# Shaping a nanobody against a plasmid stabilization protein

Our target was a plasmid stabilization protein from Planctomycetia, or possibly one domain of it: MNGRISKRRAAERDLVDVFHYYLSKKTLKTARGFLTQAEATFERLAKMPSLGTRYHLPGRDDVEVRYMPISRFRMYIVFYRPATDGVEILRVIHGARDIESLAGLHPG

We began with this nanobody: QVQLQESGGGLVQAGGSLRLSCAVSGIDIENRALYWYRQAPGKQRELVAIIFVFDYKYYADSAKGRFTISRDNTKNTVYLQMDNLKPEDTAVYYCNANYGHGNYWGQGTQVTVSS

Co-folded model of the target and the binder:
């Protein structure tokens, strides 16, 4: 029924930062909406961990990192790895950032 | 079935304290954001505080410095400690969670602060 969702601290910090961004630039409704859609996206991935696109880390062909846009907030990309019983959420990043330089994309 | 049940409300004099509890069943709260809202008579429901995973927190301006949100994952319970209460804190307080595509609310607990 449900796959497990775990989040690295960096991923949760990313979510909190985007919440504050939308709260300051838009409304509480939008900021709350972002969190709701992020959680819904995580739940889809936990049910079907292969749903996202494989992200090739330079020099790390041995790790499986995948990505998927957040529903209704598609400028934000979830980076995750499949786990035996669900997914681990690694980061939630605005798609315009230099993703290759980001720490925390390596599965531990 | 996700269910949330608030308790701990009551009548208190201004300057006093209350601790609200929200017992959650049907989901584990460990990996989810949980929210406290309140609604005074004739007003829209308003956000009071959020607790995120890893205990990151947000407080509305009306709550900062006076209210503390916390959780106990082993009891699957969220708390709102309310100190230095004021008459304008009088409201029904609700806890709230998302799960799947559902948005779940408790029944609320009345807080009344007399002057």
């Amino acid at each position: 029924m449900n796959g497990r969702i775990s989040k690295r601290r960096a991923a949760e910090r990313d979510l909190v930062d985007v919440f504050h961004y939308y709260l300051s630039k838009k409304t509480l409704k939008t900021a709350r909406g972002f969190l709701t859609q992020a959680e819904a996206t995580f739940e889809r991935l936990a049910k079907m961990p292969s749903l996202g696109t494989r992200y090739h880390l330079p020099g790390r062909d041995d790790v499986e990192v995948r990505y998927m846009p957040i529903s209704r907030f598609r400028m934000y990309i979830v980076f995750y790895r499949p786990a035996t019983d669900g997914v681990e959420i690694l980061r939630v990043i605005h798609g315009a950032r230099d993703i290759e330089s980001l720490a925390g994309l390596h599965p531990g | 079935q996700v269910q949330l049940q608030e308790s701990g409300g009551g009548l208190v004099q201004a300057g006093g304290s209350l601790r609200l509890s929200c017992a959650v069943s049907g989901i584990d709260i460990e990996n989810r954001a949980l929210y406290w809202y309140r609604q005074a008579p004739g007003k829209q429901r308003e956000l009071v505080a959020i607790i995120f995973v890893f205990d990151y927190k947000y407080y509305a301006d009306s709550a900062k410095g006076r209210f503390t949100i916390s959780r106990d994952n082993t009891k699957n319970t969220v708390y709102l400690q309310m100190d230095n209460l004021k008459p304008e804190d009088t409201a029904v307080y609700y806890c709230n969670a998302n799960y799947g595509h559902g948005n779940y609310w408790g029944q609320g607990t009345q807080v009344t602060v007399s002057s």

The site lay mostly on the target's helices. One stretch carried Arg9, Glu12, Val16, Phe19, His20 and Leu23, and another ran from Leu28 through Arg32, Leu35, Thr36, Glu39 and Glu43 to Lys47. Beside them was a short strand, Ile5 to Lys7.

Every structure and outcome here came from a computer model, with no experiment to check it. Numbering is sequential along each chain, so it follows no antibody scheme. Swaps were always in the binder.

## 1. Positions 35 and 54

Our first candidate had glutamate in place of Tyr35 in CDR1 and glutamine in place of Phe54 in CDR2. Computed binding went down sharply, and the model found no reliable pose. The tyrosine had rested on the target's Arg32, and the phenylalanine on its Lys7, Arg8, Arg9 and Glu12. Charged side chains have greasy stems that a ring can cover, so losing either ring might have mattered.

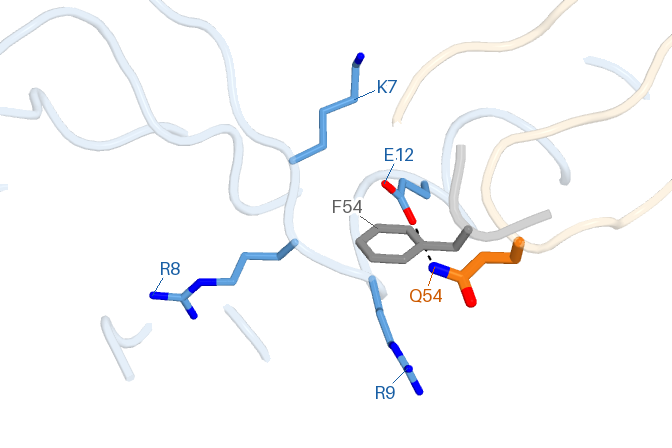
Glutamine in place of Phe54, near the target's Lys7, Arg8, Arg9 and Glu12, with the old side chain gray, the new one orange and target residues blue. In every panel, a dashed line is a polar contact in that particular model; the description keeps to bonds found in a majority of the models.

## 2. Positions 100 and 103

In CDR3 came arginine in place of Gly100 and glutamate in place of Asn103. The modelled interface improved, and this became the working design. Position 103 turned its hydrogen bond to the target's Arg32 into a salt bridge. Arg100 kept the backbone hydrogen bond to the target's Glu43, though it brought positive charge near Lys47. The salt bridge was a plausible explanation, but neither swap was tested alone.

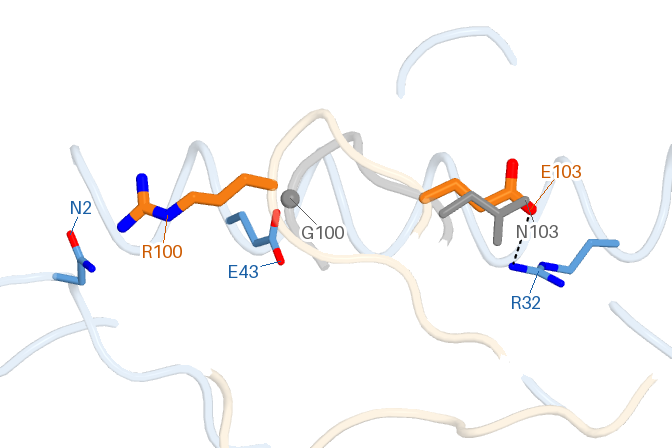
Arginine in place of Gly100 and glutamate in place of Asn103, with the target's Asn2, Arg32 and Glu43.

## 3. Positions 54 and 98

With aspartate in place of Phe54 and glutamine in place of Asn98 in CDR3, the candidate was predicted to bind far more weakly. No dependable pose emerged. An acid might seem suited to the target's Lys7, Arg8 and Arg9, but aspartate offered little packing surface, and Glu12 was also close. The longer glutamine could equally have upset Asn98's hydrogen bonds to the target's Arg32 and Thr36.

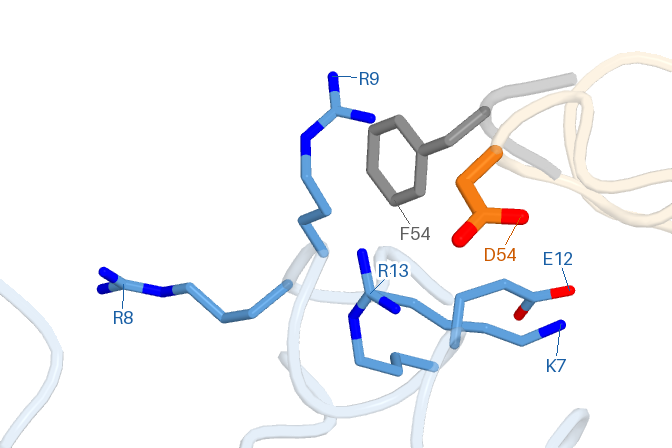
Aspartate in place of Phe54, laid onto the earlier design's pose, with the target's Lys7, Arg8, Arg9, Glu12 and Arg13.

## 4. Position 101

Next was leucine in place of His101 in CDR3, and computed binding went up. The histidine had only grazed the target's Glu43, whereas leucine settled against Thr36, Gln37 and Ala40, suggesting that this patch suited a nonpolar side chain. The target's Glu39 lost a salt bridge with the binder's Arg32 but gained a hydrogen bond to the backbone of Ala33. We carried Leu101 forward.

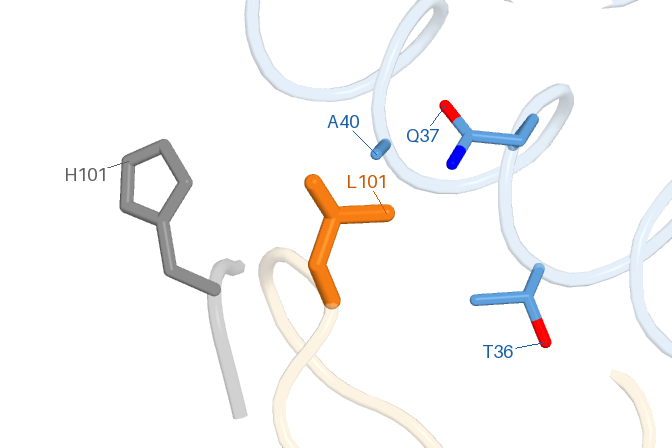
Leucine in place of His101, with the target's Thr36, Gln37 and Ala40.

## 5. Positions 53 and 54

This candidate put threonine in place of Val53 and leucine in place of Phe54, both in CDR2. The modelled interface deteriorated badly. Threonine added hydrogen bonds to the target's Lys7 and Glu12, but leucine no longer reached Arg8 or Arg9. The binder's Asn31 also lost its backbone hydrogen bond to Lys7. Those losses may have outweighed the new bonds.

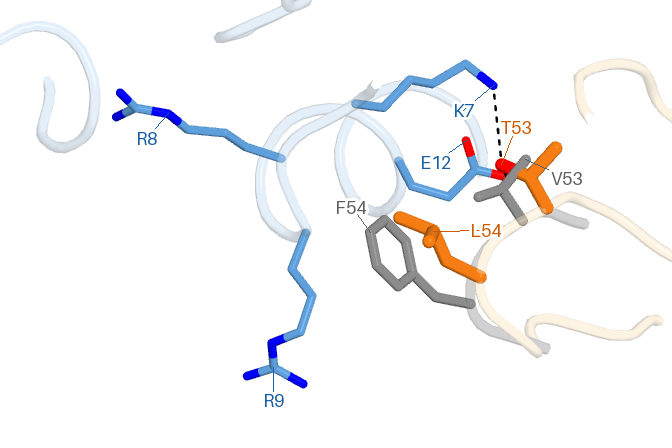
Threonine in place of Val53 and leucine in place of Phe54, with the target's Lys7, Arg8, Arg9 and Glu12.

## 6. Positions 35 and 58

Phenylalanine in place of Tyr35, together with leucine in place of Tyr58 in CDR2, sent computed binding steeply down. Phe35 still lay against the target's Arg32 and added Phe19. But where Tyr58 had spanned the target's Phe19, His20 and Leu23, leucine met only Phe19. The binder's Arg32 also lost its salt bridge with Glu43. The reduced coverage at 58 was a reasonable suspect, though not an isolated one.

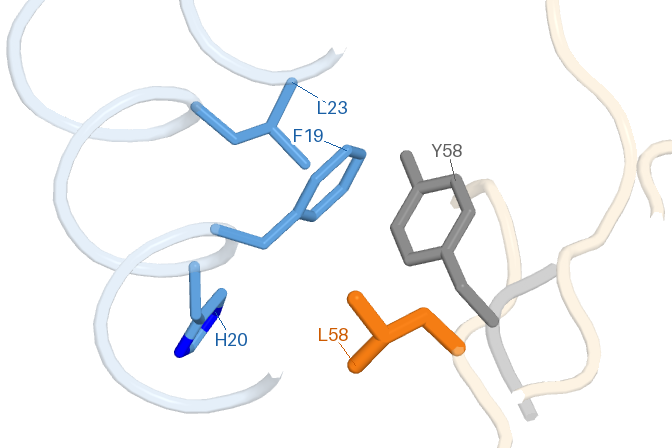
Leucine in place of Tyr58, with the target's Phe19, His20 and Leu23.

## 7. Position 54

We then saw leucine in place of Phe54 by itself. Predicted binding was far weaker, and the model could not place the nanobody with confidence. In this design, the ring's broad contact with the target's Lys7, Arg8, Arg9 and Glu12 apparently supplied something a smaller hydrophobic side chain could not.

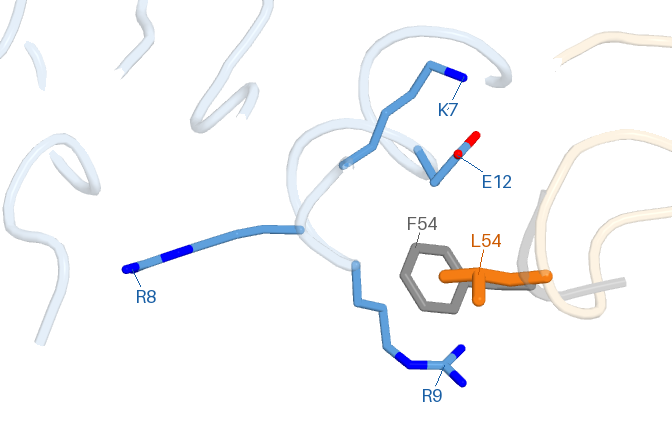
Leucine in place of Phe54, with the target's Lys7, Arg8, Arg9 and Glu12.

## 8. Positions 52 and 101

Here we had isoleucine in place of Phe52 in CDR2 and serine in place of Leu101. Computed binding went down heavily, leaving no trustworthy pose. Phe52 had bridged the target's Glu12, Val16, Phe19 and Leu35, while Leu101 had covered the patch around Ala40. Both swaps removed nonpolar surface, and either could have been responsible.

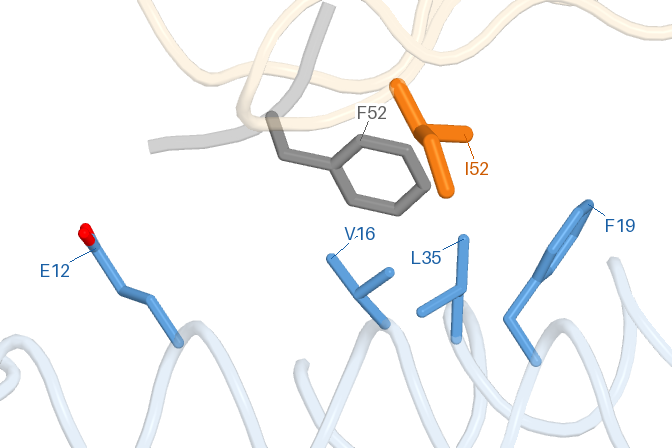
Isoleucine in place of Phe52, with the target's Glu12, Val16, Phe19 and Leu35.

## 9. Positions 33 and 96

With asparagine in place of Ala33 in CDR1 and tryptophan in place of Asn96 in CDR3, the modelled interface deteriorated greatly. Asn33 lost the backbone hydrogen bond to the target's Glu39 and merely brushed Glu12 and Leu35. Tryptophan leaned on the target's Arg32 where asparagine had hydrogen-bonded to it. The binder's Asn98 also lost its bonds to Arg32 and Thr36, perhaps because the bulky ring disturbed this polar cluster.

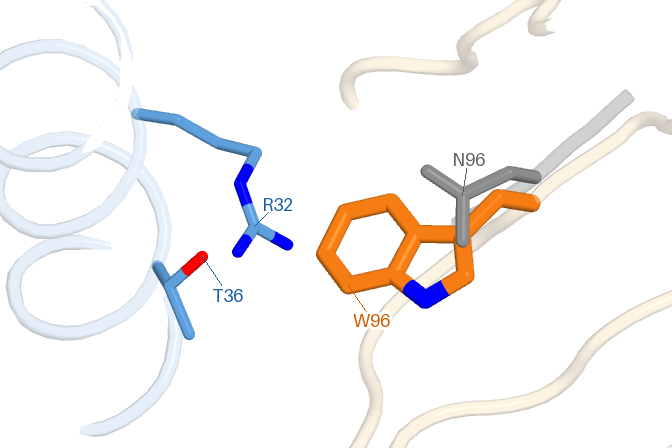
Tryptophan in place of Asn96, with the target's Arg32 and Thr36.

## 10. Positions 33 and 53

The next candidate, with isoleucine in place of Ala33 and threonine in place of Val53, was predicted to bind more tightly. Isoleucine kept the backbone hydrogen bond to the target's Glu39 and added packing against Leu35 and Glu39. Threonine, shaped like valine but bearing a hydroxyl, hydrogen-bonded to the target's Lys7 and Glu12. The backbone of the binder's Phe54 gained a bond to Glu12 too. Either swap could have helped, and both joined the working design.

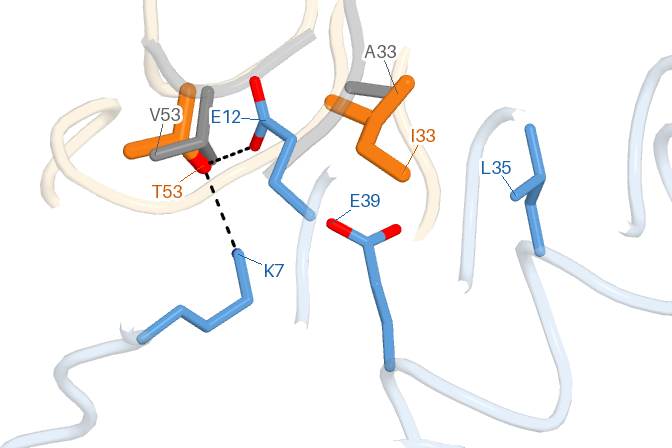
Isoleucine in place of Ala33 and threonine in place of Val53, with the target's Lys7, Glu12, Leu35 and Glu39.

## 11. Position 99

Leucine in place of Tyr99 in CDR3 made computed binding go down. The tyrosine had lain against the target's Glu43, which leucine scarcely reached. The ring's length and flat face probably provided useful contact there.

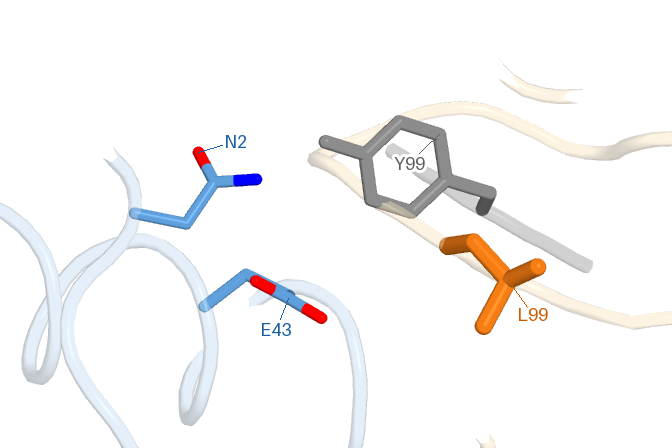
Leucine in place of Tyr99, with the target's Asn2 and Glu43.

## 12. Position 54

Leucine in place of Phe54 returned, now alongside Ile33 and Thr53. Computed binding hardly moved, and we kept the phenylalanine. Leucine gave up the target's Lys7 and Arg8 but held Arg9 and Glu12, including the backbone hydrogen bond.

This candidate differed from candidate 5 only by Ile33. That residue's packing may therefore have steadied the interface enough to make the ring dispensable. A swap's effect could depend on the rest of the binder.

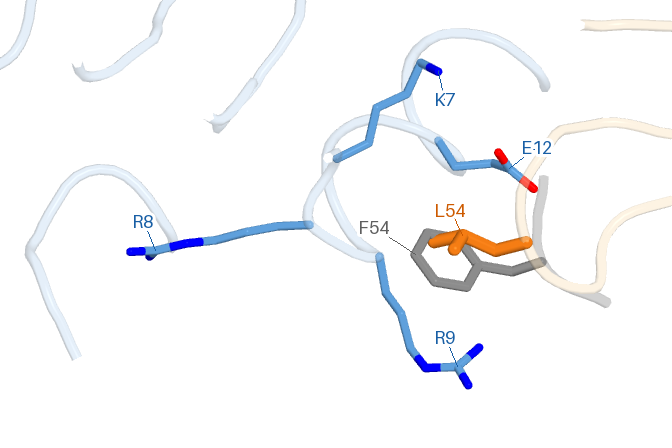
Leucine in place of Phe54, with the target's Lys7, Arg8, Arg9 and Glu12.

## 13. Positions 54 and 58

Combining leucine in place of Phe54 with phenylalanine in place of Tyr58 left predicted binding about level, and neither was adopted. Leu54 made the same contacts as in candidate 12. Phe58 covered the target's Phe19, His20 and Leu23 just as tyrosine had, suggesting that the hydroxyl contributed little.

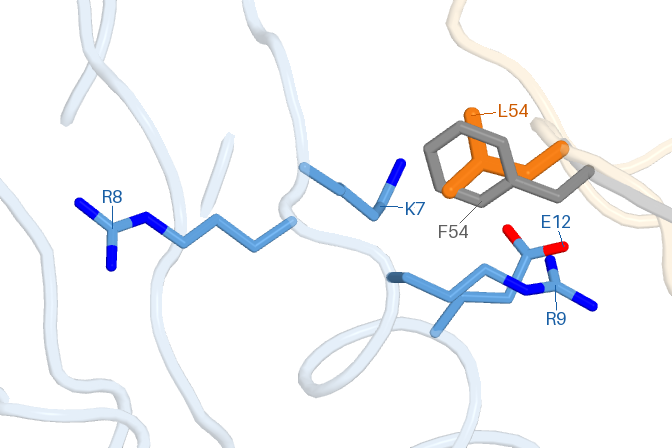
Leucine in place of Phe54, with the target's Lys7, Arg8, Arg9 and Glu12.

## 14. Positions 58 and 98

Leucine in place of Tyr58 came with tyrosine in place of Asn98, and the modelled interface deteriorated markedly. Leucine again fell short of the target's Leu23. Tyr98 kept a hydrogen bond to the target's Arg32 and packed against it, but lost the bond to Thr36. Both candidates with Leu58 fared poorly, consistent with a preference for a ring, although each carried a second swap.

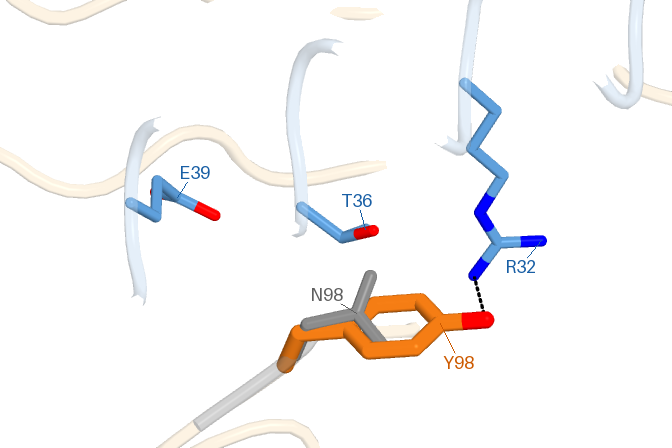
Tyrosine in place of Asn98, with the target's Arg32, Thr36 and Glu39.

## 15. Positions 32 and 35

In CDR1, valine in place of Arg32 and methionine in place of Tyr35 gave much weaker predicted binding. Valine made no lasting contact where arginine had paired with the target's Glu43, while methionine still touched the target's Arg32. The binder's Asn31 and Ile33 lost their hydrogen bonds, so CDR1 seemed to have loosened. Salt bridges gained by the binder's Arg100 and Glu103 did not compensate.

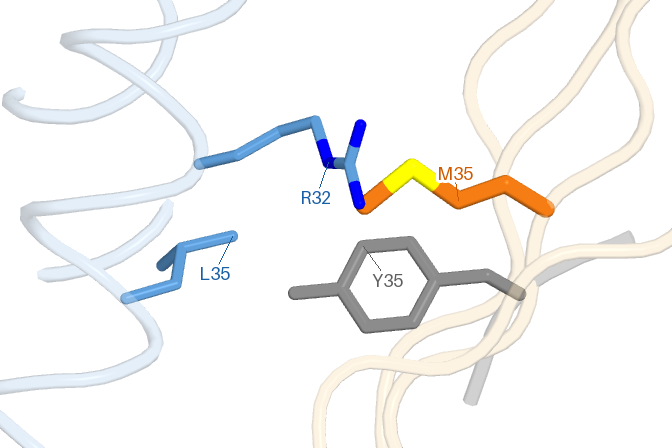
Methionine in place of Tyr35, with the target's Arg32 and Leu35.

## 16. Position 98

With valine in place of Asn98, computed binding stayed much the same, and the working design stood. Valine kept the packing on the target's Thr36 but could not make asparagine's hydrogen bonds to Thr36 and Arg32. The binder's Glu103 regained a salt bridge with that arginine, which may have offset the loss.

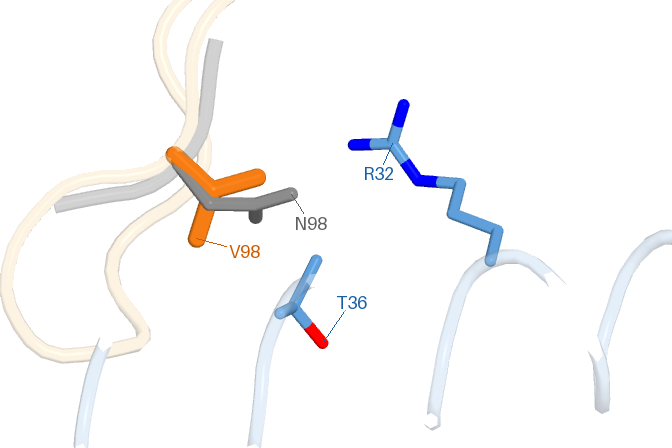
Valine in place of Asn98, with the target's Arg32 and Thr36.

## What this target wants

The best design overall was candidate 10: QVQLQESGGGLVQAGGSLRLSCAVSGIDIENRILYWYRQAPGKQRELVAIIFTFDYKYYADSAKGRFTISRDNTKNTVYLQMDNLKPEDTAVYYCNANYRLGEYWGQGTQVTVSS

It carried Ile33, Thr53, Arg100, Leu101 and Glu103. Its interface was confidently modelled, and it was predicted to bind far more tightly than the starting nanobody.

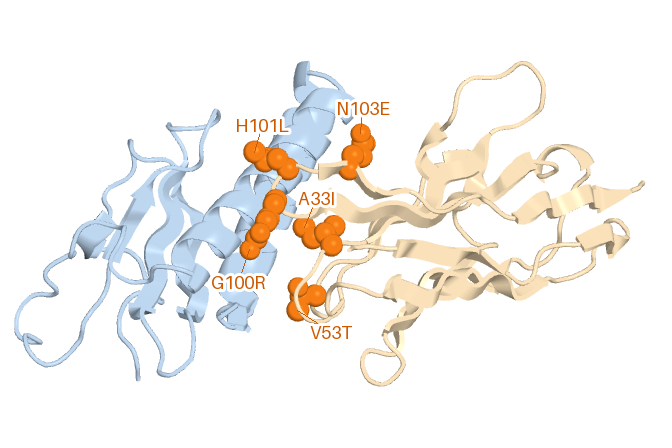
The final complex, with the target pale blue, the binder pale orange and side chains that differ from the start as orange spheres.

The predictions favored nonpolar coverage of the target's helices: isoleucine at binder position 33 against Leu35, leucine at 101 against Ala40, and rings at 52 and 58 over the surface from Val16 to Leu23. Tyrosine or phenylalanine served at 58, and tyrosine beat leucine at 99. Phenylalanine was the safest choice at 54, where leucine was tolerated only once Ile33 was present.

The favored designs also gave the target's charges suitable partners: the binder's Thr53 for Lys7 and Glu12, its Arg32 for Glu43, and its Tyr35, Tyr37 and Asn96 for the target's Arg32. Glu103 could pair with that arginine too, though the bridge was absent from the final model.

The predictions argued against polar replacements at 54, bulky rings at 96 or 98, and giving up the binder's Arg32, Tyr35, Phe52 or the ring at 58. Those warnings all came from paired swaps, so each remained tentative.